# Fitting an antibody to glycine cleavage system protein H

The surface this antibody covers is a stretch of strands and loops with a helix at one edge, rich in acidic side chains and dotted with small hydrophobic ones. It belongs to glycine cleavage system protein H from Enterococcaceae, and the binder is an Fv, a paired heavy and light variable domain. All structures and effects on binding here are predictions from computer models, with nothing measured.

Target sequence: MRKESKQLWLEKKENTITVGLTPELQEELGEVNFADIAELGSIEAEDVLAEVEASKTVIEINAPISGKIVERNDKADEDPSILNAEDEQKNWLVVLEDVAETDWQQLTE

Starting antibody: VH: QVQLQESGPGLVAPSQSLSITCTVSGFSLTSHNVNWVRQPPGKGLEWLGMISWRGRTAYNSALKSRLSISKDNSKSQVFLKMNSLHTDDTARYYCARSRLSPLAYWGQGTTVTVSS VL: DIVLTQSPASLSASVGETVTITCRASGNVLFFLAWYQQKQGKSPQLLVYYTDNLEDGVPSRFSGSGSGTQYSLKINSLQPDDFGSYYCQHLPVRPKTFGGGTKLEIK

Predicted starting complex, target first:
Amino acid sequence: MRKESKQLWLEKKENTITVGLTPELQEELGEVNFADIAELGSIEAEDVLAEVEASKTVIEINAPISGKIVERNDKADEDPSILNAEDEQKNWLVVLEDVAETDWQQLTE
Amino acid sequence: QVQLQESGPGLVAPSQSLSITCTVSGFSLTSHNVNWVRQPPGKGLEWLGMISWRGRTAYNSALKSRLSISKDNSKSQVFLKMNSLHTDDTARYYCARSRLSPLAYWGQGTTVTVSS
Amino acid sequence: DIVLTQSPASLSASVGETVTITCRASGNVLFFLAWYQQKQGKSPQLLVYYTDNLEDGVPSRFSGSGSGTQYSLKINSLQPDDFGSYYCQHLPVRPKTFGGGTKLEIK
């Protein structure tokens, strides 16, 4: 099950939600030079999830939903340009667990 | 409940330094960015700078040589210091927390008058 | 740095009218633009973020639009509470820049 905003794609599989960059945001950013992704652990909606520095701008990405970060895309620390990829196995930021179903349903708006 | 509150000196003489404290509640400074904005009487808003969740700072380029922003995460406080004050620095000073980059939560502001 | 030019600088209108305030950027700001309302003696309040997203609690008679270098805030059916100053803002994490403001006064 999948949801998208102008900034983020979210994909739900069983009890996990993967969050990554949309093609629209990738184009507006340009070439990503640095990414600072939140560490593993609890995150609340609106907490900073990542800051991304790119050739055209610097953006703050906030968590769209509360949960627990159980994986982060560590390859982006060494090679930030992976976040420019079209492949969602590369351009993801985090994997969340413990996301409330009511919160997920509200994201459909 | 997200709240920010500024506390400053009120009246300061020219050439002296200004120090303002922003005390926050309802969120952690390790998870959010805080910005400083000022507004001279009868005039528009001017961004002064910010301190990130990780402690990185950035400043308005026209004021950078006189500004310093720091924070104490454990006390939930953000500090603005401005050196070499001029009467043109008279303004209401705000701290504000961003959300998705716009400034979604504002303090009530504190007025600083620079006068001899 | 991006320079934002708001127009008009001031505007008089009656309750019930529809008004549009514009913000022109010196370069492409993409969708990274917000609008704030400031009532006399109060702190600014976020109205619209990322061009056209309404902040929670803001009445639906407010709407934002635009692309590239040209952006607008539209207020339908003005209410007495809508009078005050309006600011646009370019939204990278740093630097942030504000437009010069538009004062909306009751006619």

Binder residues carry H: or L: for the heavy or light chain and are numbered sequentially along each, while target residues have no prefix. Each round is compared with the parent sequence, the best design up to that point.

Round 1. What happens with H:H32Y, H:L100Q, L:L30W and L:R94K together? H:H32 rests against D47, H:L100 meets N62, L:L30 touches E28, and L:R94 forms salt bridges with E51 and E53. Prediction: the set ranks far worse and is dropped. The antibody can no longer be placed reliably on the target, so no single swap can be blamed.

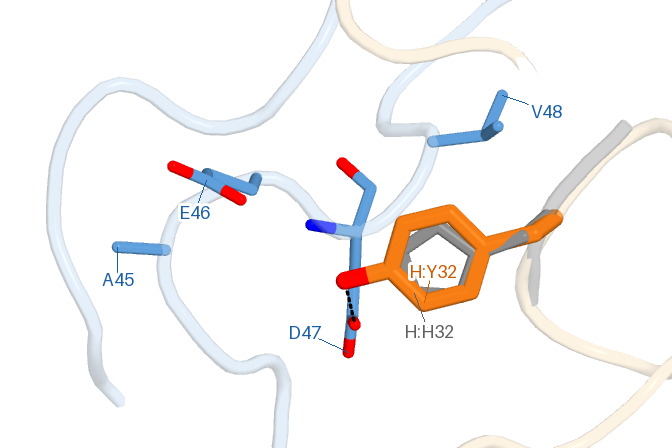
H:H32Y near target residues E46, D47 and V48, with the old side chain gray, the new one orange and the target blue. The close-ups each come from a single predicted structure, whose polar contacts are dashed; the discussion ignores those that don't recur across predictions.

Round 2. How does H:R54D, a charge reversal in CDR-H2, fare? The arginine forms salt bridges with D36 and E39. Prediction: it is very harmful, and the parent sequence stays. No dependable binding arrangement emerges, probably because aspartate removes the attraction and puts a negative charge beside acidic neighbors.

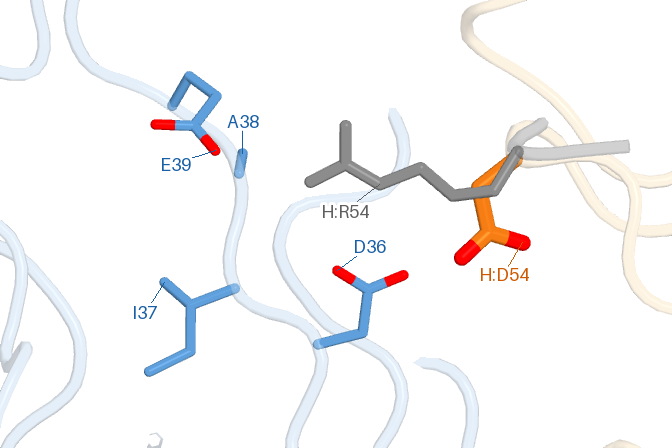
H:R54D beside target residues D36 to E39.

Round 3. What does L:P92A do in CDR-L3? The proline only grazes T57 and V58. Prediction: alanine ranks better and enters the parent sequence. Its backbone hydrogen-bonds to T57 and V58, and H:S101 gains a bond to the E60 backbone, while L:V93 gives up its contacts with V58 and I59. Removing the ring plausibly lets the loop meet this strand differently, though contacts are traded as well as gained.

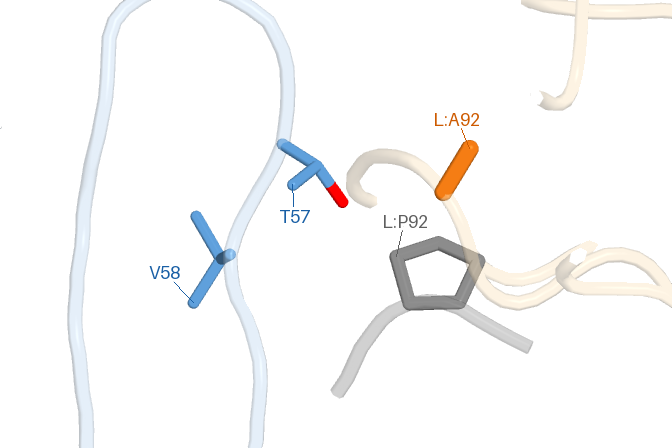
L:P92A with target residues T57 and V58.

Round 4. And L:F32P, in CDR-L1? The phenylalanine lies against T57 and I59. Prediction: the swap underperforms in silico and is discarded. Proline makes no lasting contact, and L:A92 loses its backbone bond to V58. The aromatic ring probably supplies nonpolar cover that proline cannot reach far enough to provide.

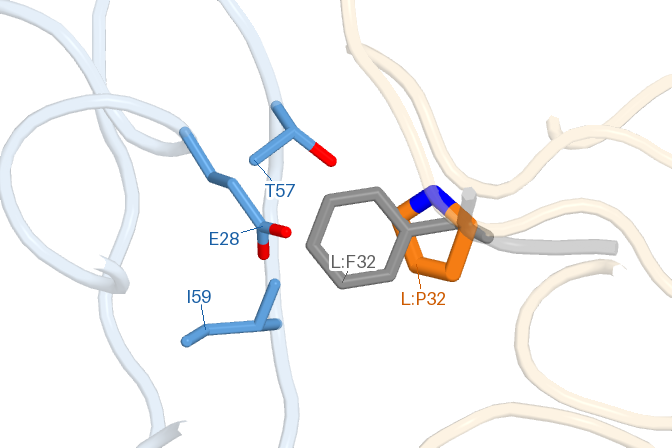
L:F32P with target residues E28, T57 and I59.

Round 5. What about adding a hydroxyl next door, with L:F31Y? This phenylalanine merely brushes E28 on the target's helix. Prediction: the swap is harmless but brings no gain, so it is not kept. Tyrosine is just as loosely engaged, and its hydroxyl appears to find no partner.

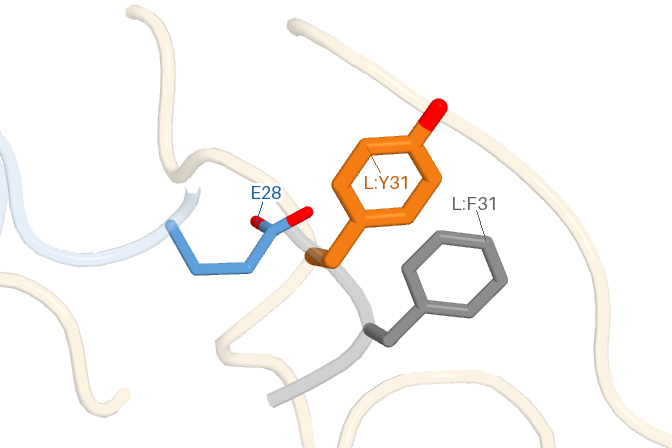
L:F31Y near target residue E28.

Round 6. How does CDR-H1 respond to H:S31G? The serine sits against D47 and bonds to V48, backbone to backbone. Prediction: glycine ranks worse, so serine stays. The backbone bond survives, but the D47 contact goes, as does a hydrogen bond from H:W53 to E51. Losing the side chain may leave this corner less well supported.

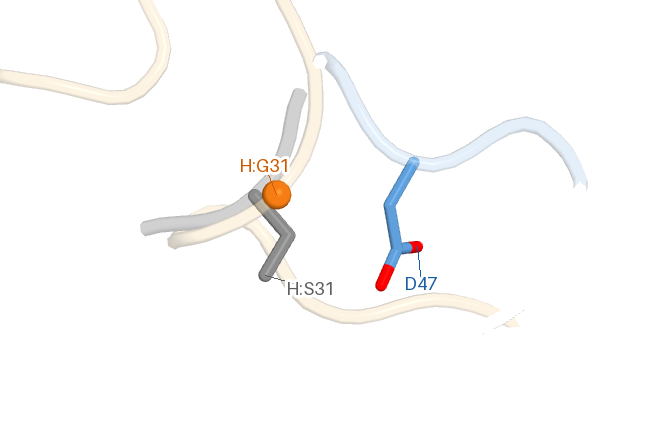
H:S31G beside target residue D47.

Round 7. What difference does a branched side chain make, with L:F31I? The phenylalanine is still only brushing E28. Prediction: isoleucine outperforms the parent sequence in silico and is carried forward. It settles against E28, suggesting that a compact aliphatic group fits beside the glutamate's carbon stem better than either aromatic ring.

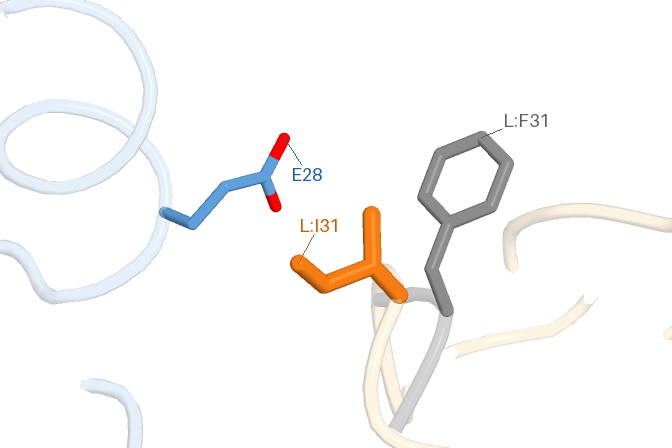
L:F31I beside target residue E28.

Round 8. What comes of shortening a CDR-L3 residue with L:L91V? The leucine's backbone hydrogen-bonds to T57. Prediction: the swap is helpful and is kept. Valine loses that bond and only skims T57 and V58, so the contacts do not explain the gain.

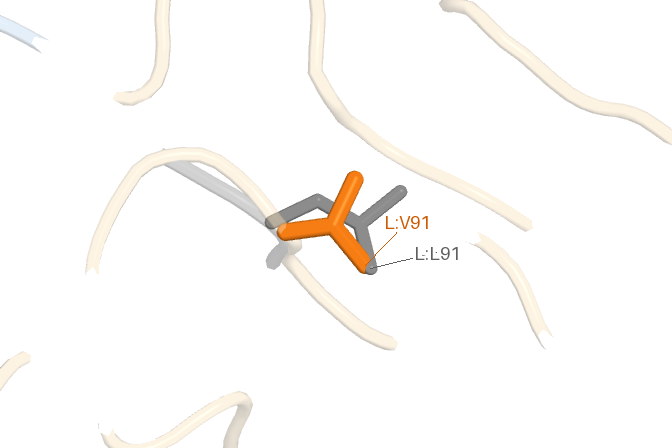
L:L91V, with no target residue close enough to be drawn.

Round 9. Where does L:R94Y leave the design? By now the arginine has only glancing contact with E51 and V58. Prediction: the ranking is essentially unchanged, and arginine remains. Tyrosine just grazes V58. With the starting salt bridges already gone, there is presumably little to lose.

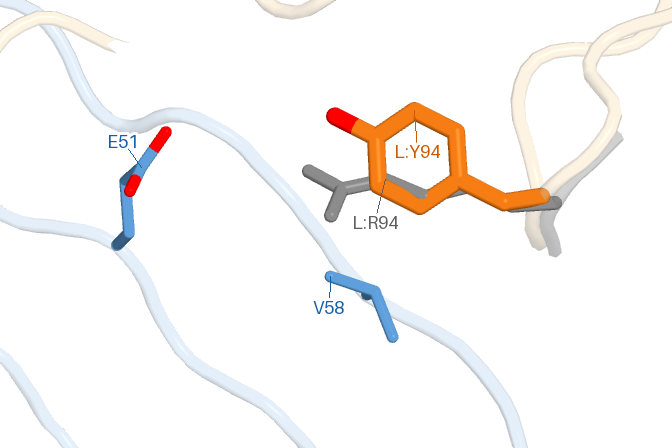
L:R94Y with target residues E51 and V58.

Round 10. How do H:S31R, H:W53F, L:D52N and L:V91L work together? H:S31 meets D47 and V48, while H:W53 covers D36, A38, V48 and E51 and hydrogen-bonds to the last. L:D52 pairs with K6, and L:V91 skims T57 and V58. Prediction: the combination ranks worse and is set aside. H:R31 reaches the backbone of E39 and S42, but H:F53 lacks the ring NH that bonds to E51, and L:N52 loses K6. The salt bridge from H:R54 to D36 also goes. These losses may outweigh new salt bridges to E53, though no swap is isolated.

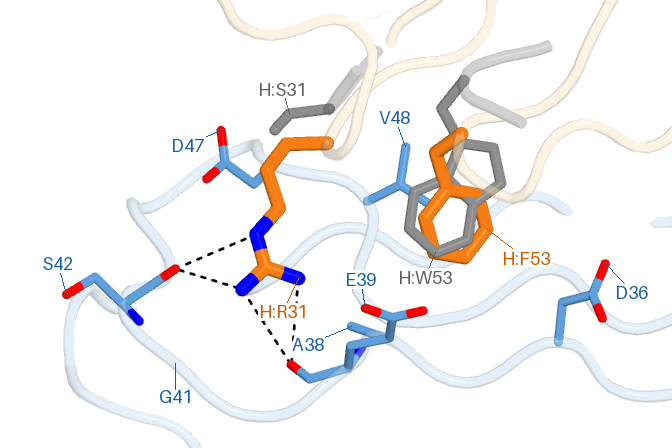
H:W53F and H:S31R among target residues including D36, A38, E39, S42, D47 and V48.

Round 11. What follows from H:S52G, H:R97K, H:S101G and L:Y50S? H:S52 lightly touches E51, H:R97 forms a salt bridge with E46, H:S101 bonds to the E60 backbone, and L:Y50 leans on Q7. Prediction: the group is harmful, leaving the parent sequence as it is. The salt bridge and the E60 bond disappear, H:G52 has no stable contact, and L:S50 instead bonds to K6 through its backbone. Trimming so many side chains probably thins the interface.

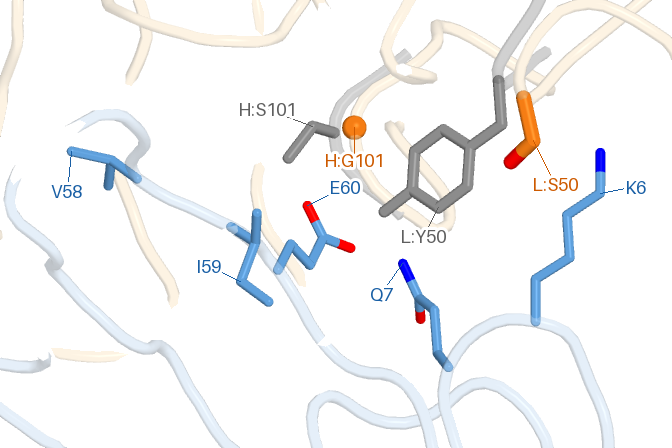
L:Y50S and H:S101G with target residues K6, Q7 and V58 to E60.

Round 12. What is the joint effect of H:H32N, H:P102A, L:L30G and L:R94Y? H:H32 touches E46 and hydrogen-bonds to D47, H:P102 has no regular partner, L:L30 rests on K56, and L:R94 grazes E51 and V58. Prediction: this design ranks better and becomes the parent sequence. H:N32 keeps a bond to D47, L:Y94 lies against V58, and L:G30 and H:A102 make little or no contact. H:R97 switches from E46 to D47, while H:L100 gains K6 and H:Y105 closes in on E46. The benefit may come from this resettling, and it belongs to the set as a whole.

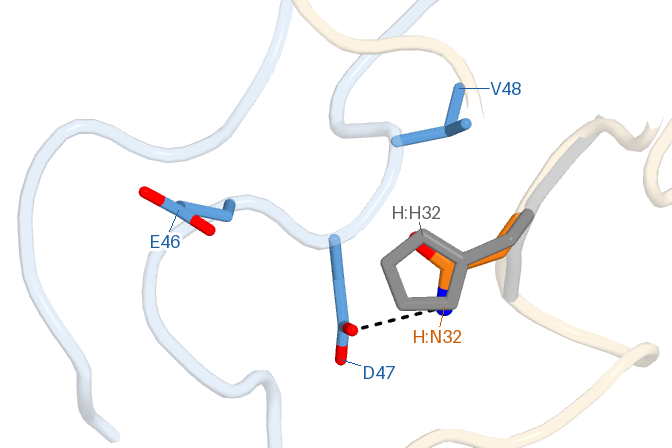
H:H32N beside target residues E46, D47 and V48.

Round 13. How does the framework swap L:Y49T play out? The tyrosine lies against K6. Prediction: it makes no real difference and is not adopted. Threonine loses touch with the target, but L:N53 takes up contact with K6, which may compensate. H:R54 and H:L100 also shed contacts with I37 and N62 at no evident cost.

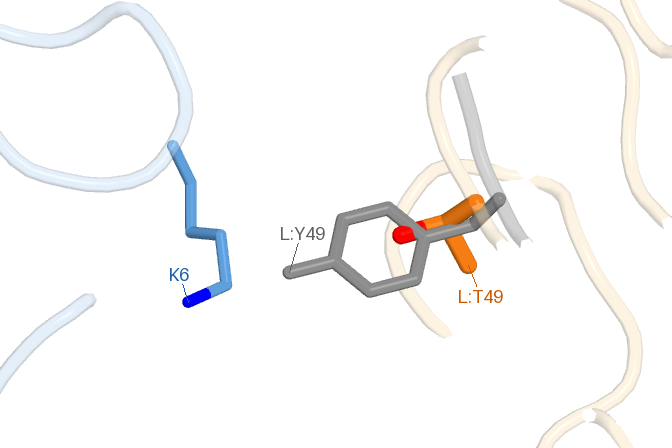
L:Y49T near target residue K6.

Round 14. What does an amide do in CDR-H2, with H:S52N? The serine is only just in reach of E51. Prediction: the two designs rank about level, so serine stays. Asparagine nestles against E51 and hydrogen-bonds to it, but H:W53 loses its own bond to that glutamate. One donor seems simply to replace another.

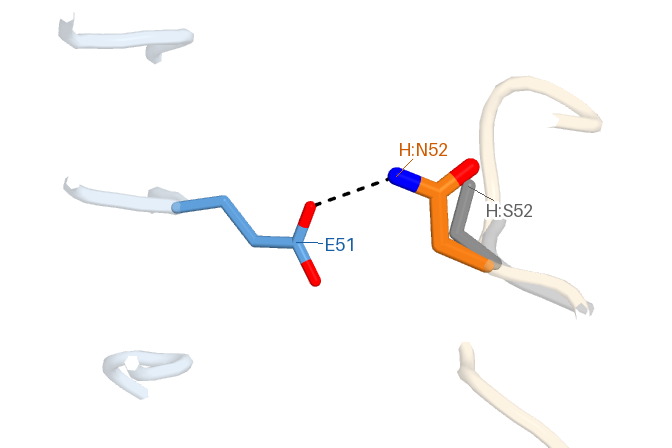
H:S52N beside target residue E51.

Round 15. What if proline returns, with L:A92P? The alanine pairs its backbone with that of V58. Prediction: the reversal is neutral, and alanine is retained. Proline only grazes the strand, and L:Y94 and L:K96 lose V58, but L:V93 recovers its V58 backbone bond and its contact with I59. The loop apparently has alternative ways to hold this strand, and alanine's earlier advantage depends on the surrounding sequence.

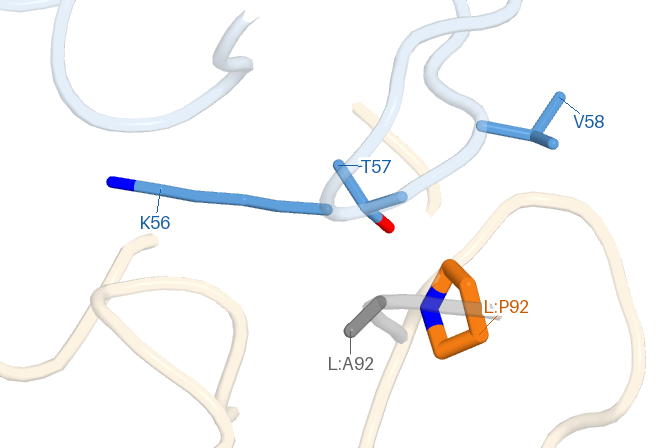
L:A92P with target residues K56, T57 and V58.

Round 16. How do H:R97K, H:S98N, L:F32S and L:A92Q combine? H:R97 pairs with D47, H:S98 bonds to E60, L:F32 covers E28, T57 and I59, and L:A92 bonds to V58. Prediction: the design underperforms badly in silico and is dropped. H:N98 keeps E60, and L:Q92 adds bonds to K56 and T57. However, lysine again forms no salt bridge, and L:S32 offers only a hydrogen bond to T57. The lost ring and charge pair are plausible causes, though they cannot be separated.

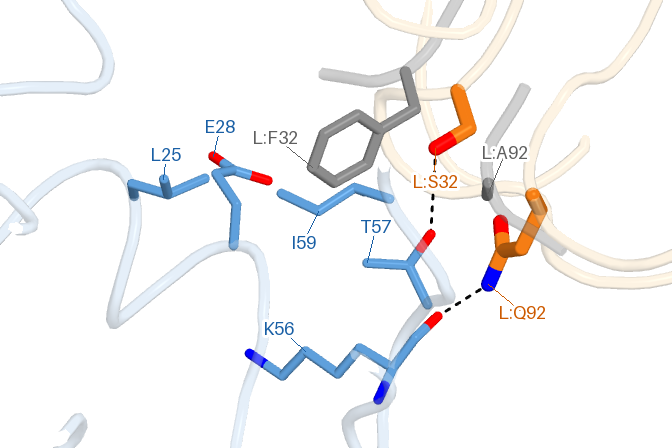
L:A92Q and L:F32S with target residues L25, E28, K56, T57 and I59.

Round 17. What about H:S31P alongside L:G30V, L:I31V and L:F32N? H:S31 meets D47 and V48, L:G30 brushes E28, L:I31 rests on E28 and bonds to it through the backbone, and L:F32 spans E28, T57 and I59. Prediction: the set ranks much worse and is not kept. H:P31 preserves the serine's contacts and both valines touch E28, but the backbone bond to E28 is lost. L:N32 trades broad cover for a hydrogen bond to T57. Losing the phenylalanine is again a suspect, although the other swaps may contribute.

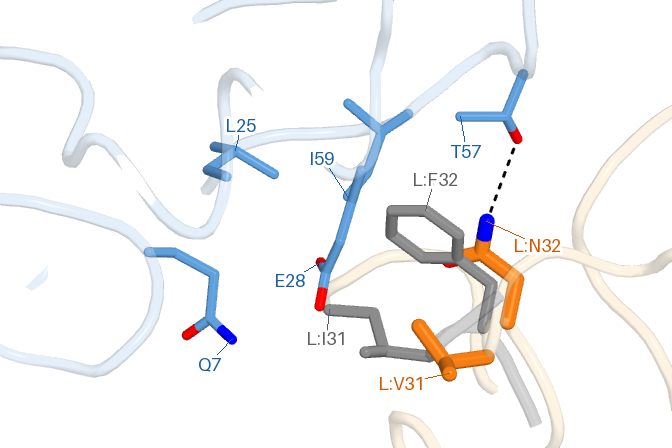
L:F32N and L:I31V with target residues Q7, L25, E28, T57 and I59.

Round 18. What does restoring histidine with H:N32H do? The asparagine hydrogen-bonds to D47. Prediction: the swap is harmless but no improvement, so asparagine remains. Histidine rests against D47, and H:R97 moves its salt bridge back to E46. Either arrangement seems to suit this acidic loop, suggesting that asparagine alone does not account for the gain in round 12.

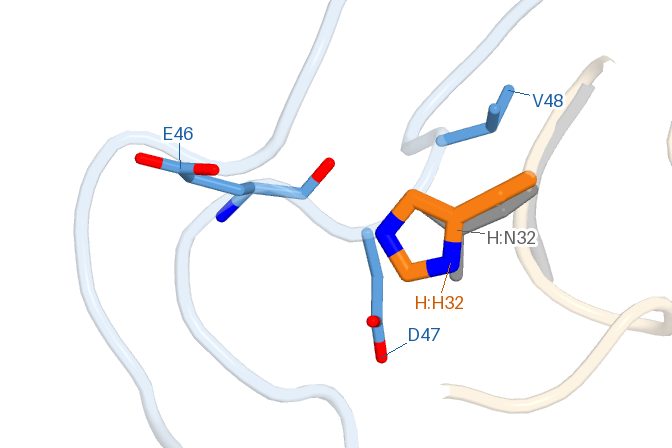
H:N32H with target residues E46, D47 and V48.

The best design is the one from round 12, carrying H:H32N, H:P102A, L:L30G, L:F31I, L:L91V, L:P92A and L:R94Y. It ranks far better than the starting antibody, and its interface is modelled with confidence.

Final antibody: VH: QVQLQESGPGLVAPSQSLSITCTVSGFSLTSNNVNWVRQPPGKGLEWLGMISWRGRTAYNSALKSRLSISKDNSKSQVFLKMNSLHTDDTARYYCARSRLSALAYWGQGTTVTVSS VL: DIVLTQSPASLSASVGETVTITCRASGNVGIFLAWYQQKQGKSPQLLVYYTDNLEDGVPSRFSGSGSGTQYSLKINSLQPDDFGSYYCQHVAVYPKTFGGGTKLEIK

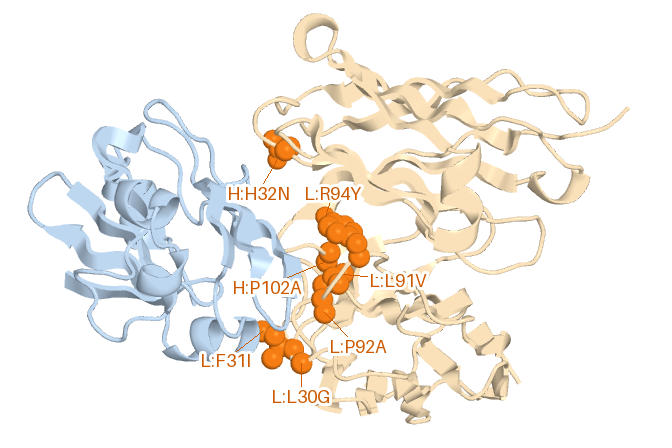
The whole final complex, with the target pale blue, the binder pale orange and side chains that differ from the start as orange spheres.

So what does this target want? On the heavy chain, the predictions favor positive charge and hydrogen-bond donors facing the acidic surface. The clearest case is arginine at H:54, opposite D36 and E39. The best model also has H:R97 and H:R99 pairing with D47 and E46, H:W53 covering A38 and V48 while bonding to E51, and H:N33, H:S98 and H:S101 bonding to E60. Serine is preferred to glycine at H:31, and either asparagine or histidine serves at H:32.

On the light chain, the predictions favor nonpolar fit: phenylalanine at L:32 over T57 and I59, isoleucine at L:31 against E28, valine at L:91, and a CDR-L3 backbone that pairs with V58. There appears to be more freedom at L:49, L:92 and L:94.

The changes they argue against are a negative charge at H:54 and the loss of the ring at L:32, with weaker evidence, from combined swaps only, against lysine at H:97. A new hydrogen bond is not enough to expect tighter binding, especially when it displaces a contact the antibody already has.